The target is a tetratricopeptide repeat protein from Desulfovibrionales, possibly a single domain of it. The site lies at its N-terminus, on a short helix and the loops at either end, and the binder is a helical miniprotein of 83 residues.

Target sequence: MDMDKDVASAIVLERCNCYDSALEAAKKALIKDELPPDQIQATRDVVRSLGALYYKQNCLEKILECYHLLQDISPEDPEKKMDQPEIRVKLRSDLHDMFKALEDIPENEGKNQEQLLGEAVTMLVLNYSANQEIRNLILEKAEKVFSDHKKTVKESS

Starting binder: SDEEQELKEEMAEAMEEMFEAVFDGDNEKYYENKSKFMEKMEELKELMAEEGEEGKEEAEYEMEEMEKRMLELIKYLDEQLAQ

All structures and outcomes here are computed, and none has been confirmed by experiment. The binder initially faces the site with its first and third helices. Each trial edits the template, meaning the best design so far, and is compared with it.

If the binder is given E9M and L73M, it is predicted to bind the target worse. Glu9 in the first helix only grazes the target's Cys18, while Leu73 in the third rests against its Ile11 and Arg15. Flexible methionine may fill that spot less well than branched leucine, but the variant cannot be placed reliably and neither edit is isolated.

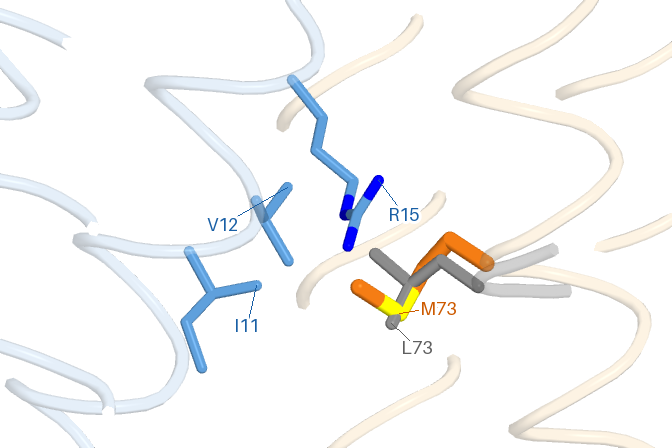
L73M beside the target's Ile11, Val12 and Arg15, with the old side chain gray, the new one orange and target residues blue. In every panel, a dashed line is a polar contact in that particular model; a bond that most other predictions lack is treated as absent in the text.

Here is the call for E62A with R69H: predicted binding is down. Both lie in the third helix, where Glu62 has no consistent target contact. Arg69 forms a salt bridge with the target's Glu14 and hydrogen-bonds to the backbone of its Arg15, despite the nearby like charge. Histidine, shorter and mostly neutral, probably cannot do either job well, though the variant's position is uncertain.

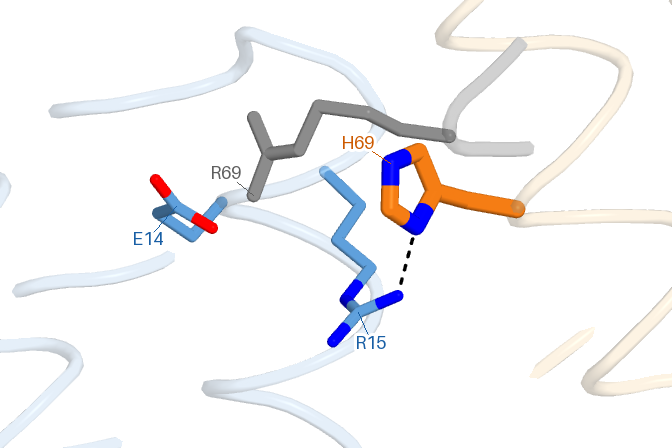
R69H with the target's Glu14 and Arg15.

If F23K and L47V are introduced, the predicted verdict for binding is impairment. Phe23 in the first helix lies against the target's Asp2, while Leu47 in the second is off the interface. Lysine might seem a natural partner for aspartate, but no dependable arrangement emerges, and the contacts do not show which edit is responsible.

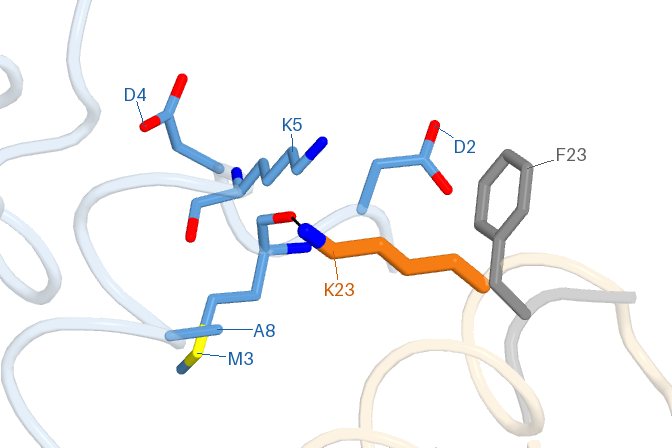
F23K near the target's Asp2, Met3 and Lys5.

Given M70Y, the binder is expected to bind worse. Met70 in the third helix sits against the target's Arg15 and Cys16. The variant's placement is unresolved, but a rigid aromatic ring plausibly crowds a space that suits a slender chain.

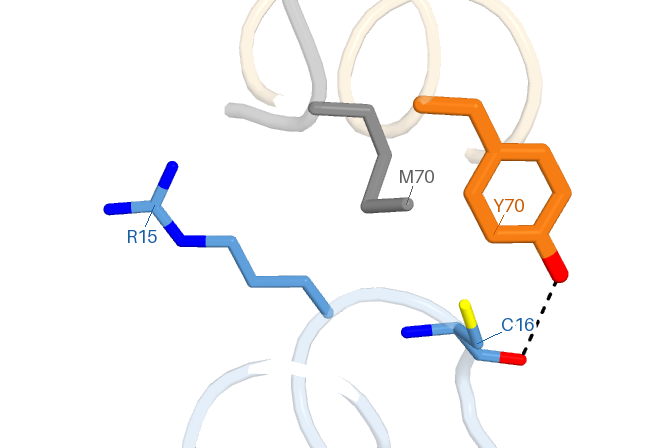
M70Y beside the target's Arg15 and Cys16.

For R69K with Q80R, the call is that predicted binding is down. Lysine keeps the charge that Arg69 offers the target's Glu14, but has less reach and fewer ways to hydrogen-bond. Gln80, near the binder's C-terminus, only brushes the target's Met1. With no trustworthy model of the complex, either edit could carry the cost.

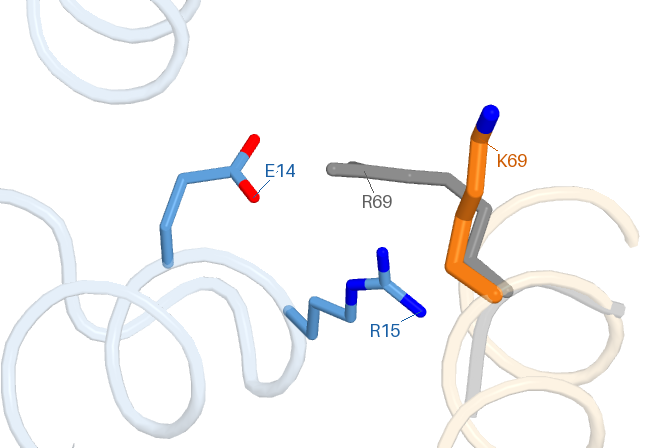
R69K, laid onto the earlier design's pose, with the target's Glu14 and Arg15.

If K8N and F23Q are introduced, the predicted verdict is improvement. In the first helix, Lys8 lies against the target's Asn17, whereas the shorter Asn8 meets its Cys16. Gln23 gives up the phenylalanine's contact with the target's Asp2 without finding a stable replacement. A compact amide may fit the end of the target helix better, but the credit cannot be divided. Both edits enter the template.

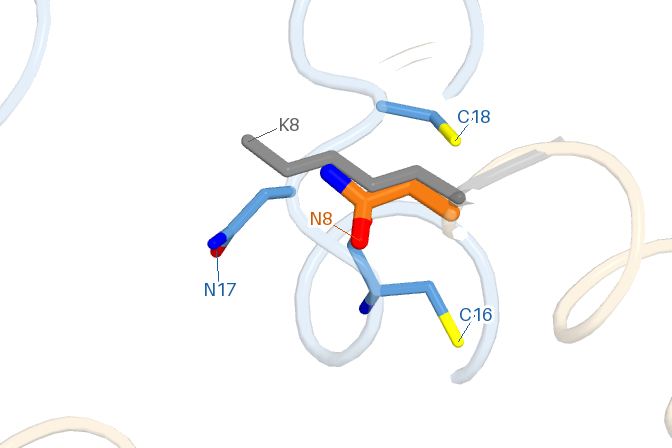
K8N beside the target's Cys16, Asn17 and Cys18.

With N8E and E20Q, the binder is predicted to bind far worse. The first edit puts a negative charge beside the target's Cys16. The second removes the charge through which the binder's Glu20 forms a salt bridge with the target's Lys5. Either could be costly, and the variant's contacts cannot be read with confidence.

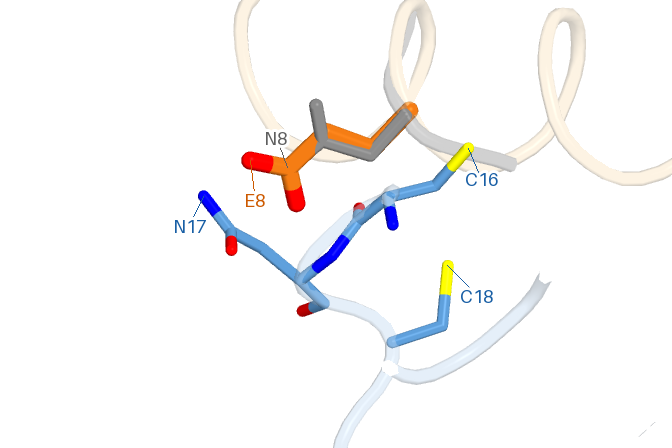
N8E, laid onto the earlier design's pose, near the target's Cys16, Asn17 and Cys18.

The call for E16L is that predicted binding is up. Glu16, midway along the first helix, hydrogen-bonds to the target's Ser9. Leucine forgoes that bond and nestles against both Ser9 and Val12 of the target. Covering the valine with a nonpolar group is apparently worth more than the polar link, and Leu16 joins the template.

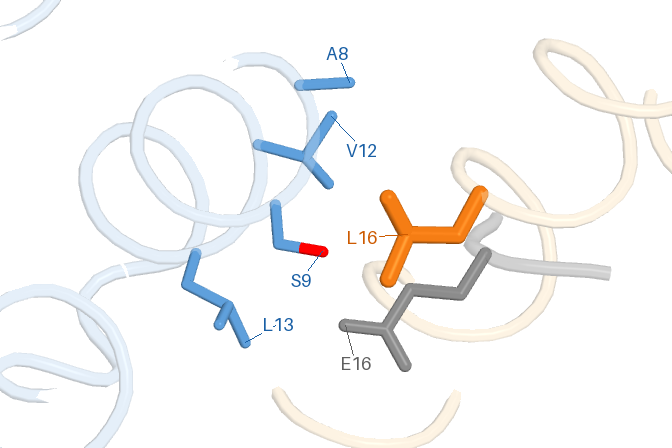
E16L with the target's Ala8, Ser9, Val12 and Leu13.

If A12Y and Y76W are introduced, the predicted verdict is severe impairment. Ala12 in the first helix sits against the target's Cys16, and Tyr76 in the third against its Met1. Both edits add bulk at existing contacts, and no convincing complex results. Crowding at the alanine is a reasonable suspicion, though this pair cannot establish it.

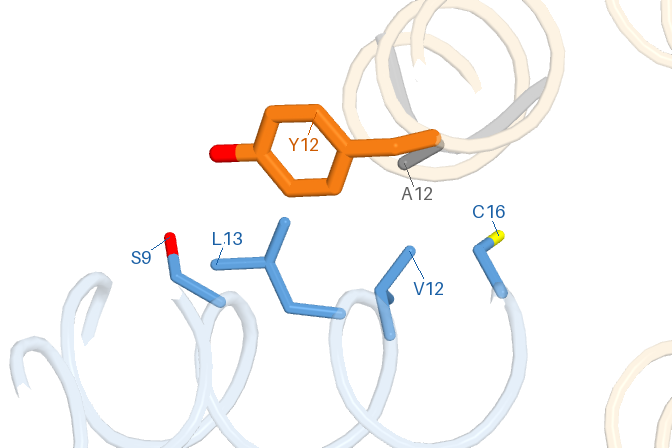
A12Y among the target's Ser9, Val12, Leu13 and Cys16.

If the binder is given Q23L and L77H, it is expected to bind far worse. In the current template, Gln23 touches the target's Met1 and hydrogen-bonds to the backbone of its Met3, a bond that a leucine side chain cannot make. Leu77 in the third helix skims the same Met1, and histidine makes that spot more polar. The lost bond may matter, but the placement is uncertain and the edits are not separated.

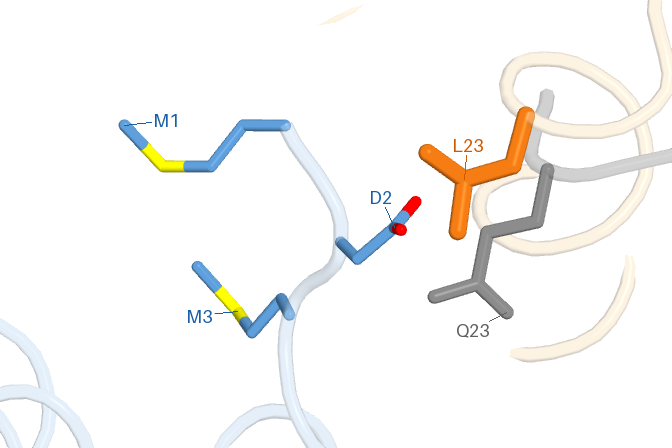
Q23L beside the target's Met1, Asp2 and Met3.

Here is the call for Q23E with L73H: predicted binding is sharply down. Glutamate resembles Gln23 in shape but cannot donate a side-chain hydrogen bond to the target's backbone, and it brings negative charge near the target's acidic Asp2. Histidine puts a polar ring where Leu73 lightly touches the target's Ile11, Val12 and Arg15. Both are plausible liabilities in a complex too uncertain to inspect.

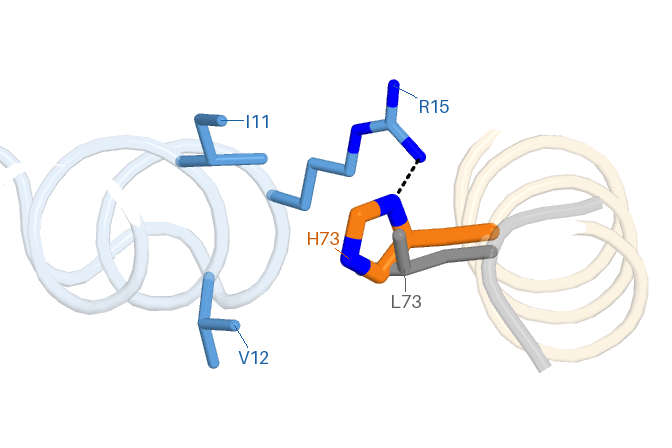
L73H near the target's Ile11, Val12 and Arg15.

If F19M and E65R are introduced, the predicted verdict is essentially no change. Phe19 in the first helix spans the target's Met1, Met3, Ala8 and Val12. Methionine keeps only Ala8, which the binder's Leu16 now reaches too. In the third helix, Arg65 grazes the target's Glu14, where Glu65 has no lasting contact. The ring seems dispensable, unless these gains mask its loss, and the template stays as it is.

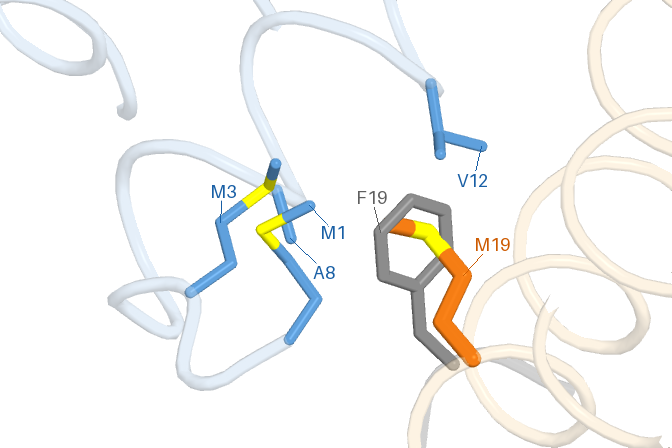
F19M with the target's Met1, Met3, Ala8 and Val12.

Given F19V and M41L, the binder is predicted to bind better. Of the phenylalanine's partners, Val19 retains only the target's Met1, while position 41 in the second helix stays off the interface. The contacts do not explain the gain. A smaller side chain might let the helices settle together, or Leu41 might help the binder's own fold. Both edits are carried forward.

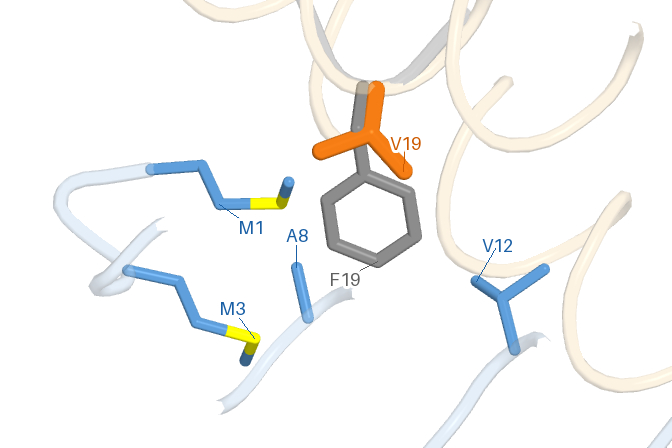
F19V with the target's Met1, Met3, Ala8 and Val12.

For E60Q, the call is that predicted binding is flat. Neither side chain at this third-helix position engages the target steadily, so the charge appears to matter little. The template keeps Glu60.

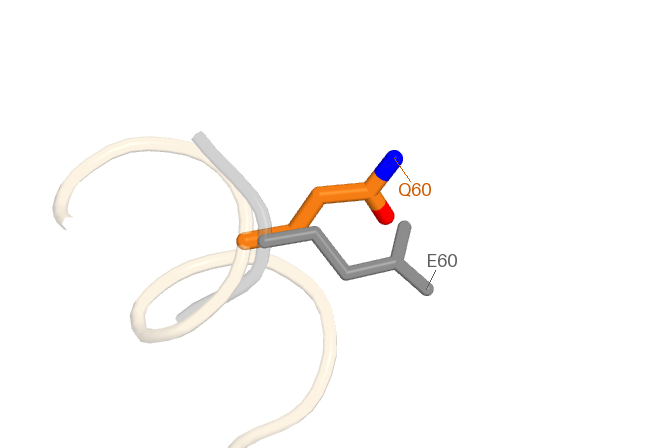
E60Q, with no target residue close enough to be drawn.

If R69K and M70Q are introduced, the predicted verdict is about no change. Lys69 keeps the hydrogen bond to the backbone of the target's Arg15 but loses the salt bridge to its Glu14. Gln70 trades methionine's contact with the target's Cys16 for its own bond to the Arg15 backbone, which may compensate. Lysine is thus tolerated in this setting, though neither edit is kept.

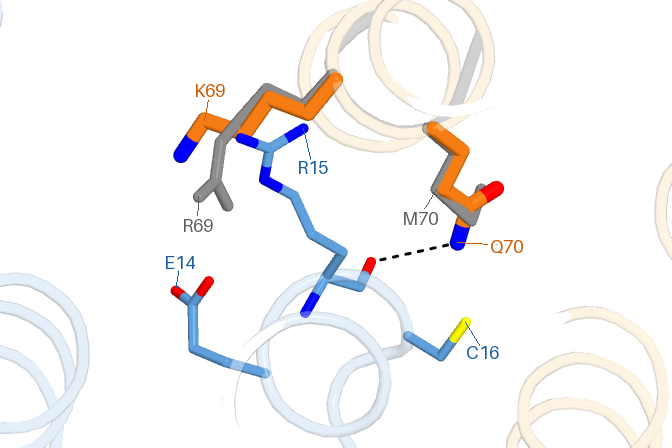
R69K and M70Q with the target's Glu14, Arg15 and Cys16.

If the binder is given N8M, it is expected to bind worse. Asn8 sits firmly against the target's Cys16, whereas methionine merely skims its Cys16, Asn17 and Cys18. The longer chain seems to exchange a close fit for loose contact.

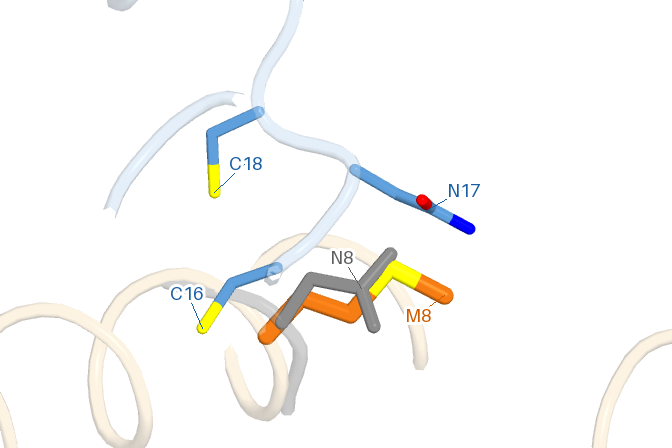
N8M beside the target's Cys16, Asn17 and Cys18.

The call for R69Y with Y76M is that predicted binding is sharply down. Tyr69 loses the arginine's links to the target's Glu14 and Arg15 and only brushes its Lys150 and Lys151, far away in sequence. Met76 drops the tyrosine's light touch on the target's Met1. The binder's Val19, Gln23 and Leu77 also lose their hold on the target's N-terminus, suggesting that the whole binder shifts.

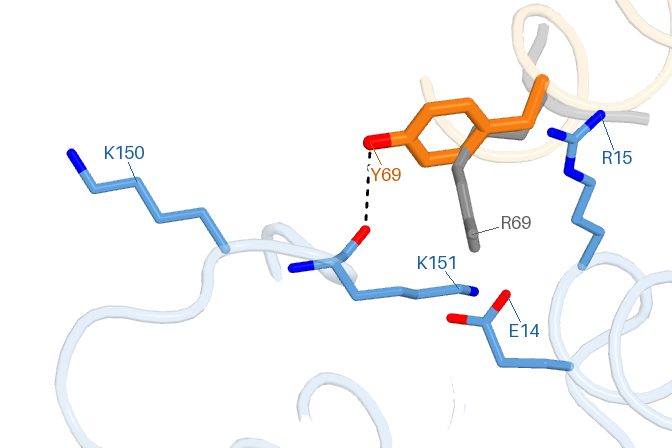
R69Y with the target's Glu14, Arg15, Lys150 and Lys151.

If A12V is introduced, the predicted verdict is severe impairment. Valine keeps the alanine's contact with the target's Cys16 and adds its Leu13, yet the binder's Val19 comes away from the target's Met1. The branched side chain probably wedges the helices apart, so that a local gain in contact spoils the overall fit.

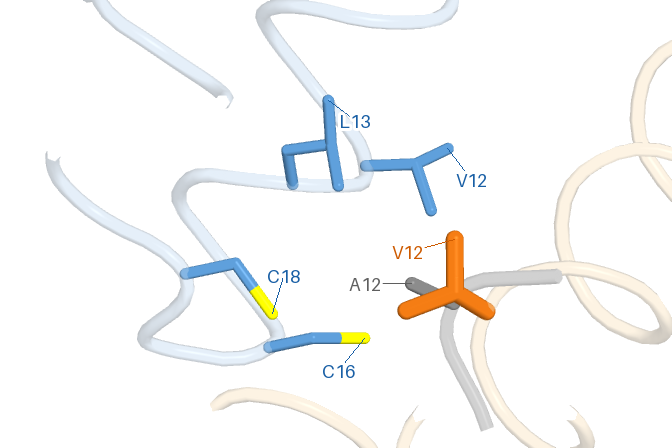
A12V among the target's Val12, Leu13, Cys16 and Cys18.

The best design overall carries K8N, E16L, F19V, F23Q and M41L. It is predicted to bind far better than the start, with a confidently modelled interface.

Final binder: SDEEQELNEEMAEAMLEMVEAVQDGDNEKYYENKSKFMEKLEELKELMAEEGEEGKEEAEYEMEEMEKRMLELIKYLDEQLAQ

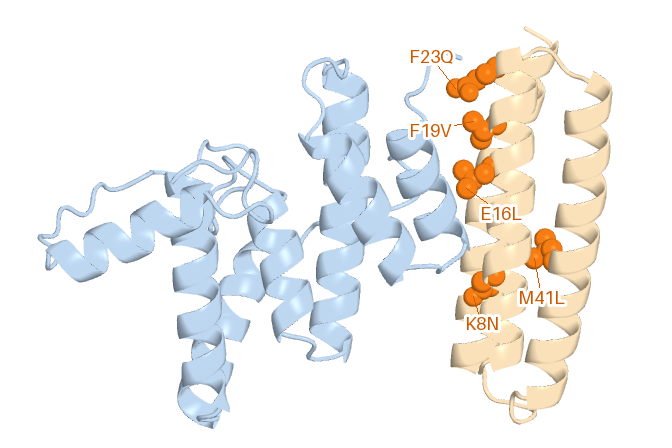
The final complex, with the target pale blue, the binder pale orange and the side chains that differ from the start as orange spheres.

The predictions favor a close, largely nonpolar fit around the target's Val12 and Cys16. The binder's Met15, Leu16 and Leu73 cover the valine, while Asn8, Ala12, Met66 and Met70 surround the cysteine. The firmest preferences, from single edits, are leucine over glutamate at binder position 16, alanine over valine at 12, asparagine over methionine at 8, and methionine over tyrosine at 70.

At the edges, the favored binder gathers Val19, Val22 and Leu77 around the target's Met1, offers the Gln23 amide to the backbone of its Met3, and uses Arg69 to reach its Glu14 and the backbone of its Arg15. The evidence here comes from paired edits or contacts alone, and lysine at 69 does about as well when accompanied by Gln70. The models argue against added bulk at binder position 12 and rings at 69 or 70, and more tentatively against replacing Gln23 or Leu73 or losing the charge of Glu20.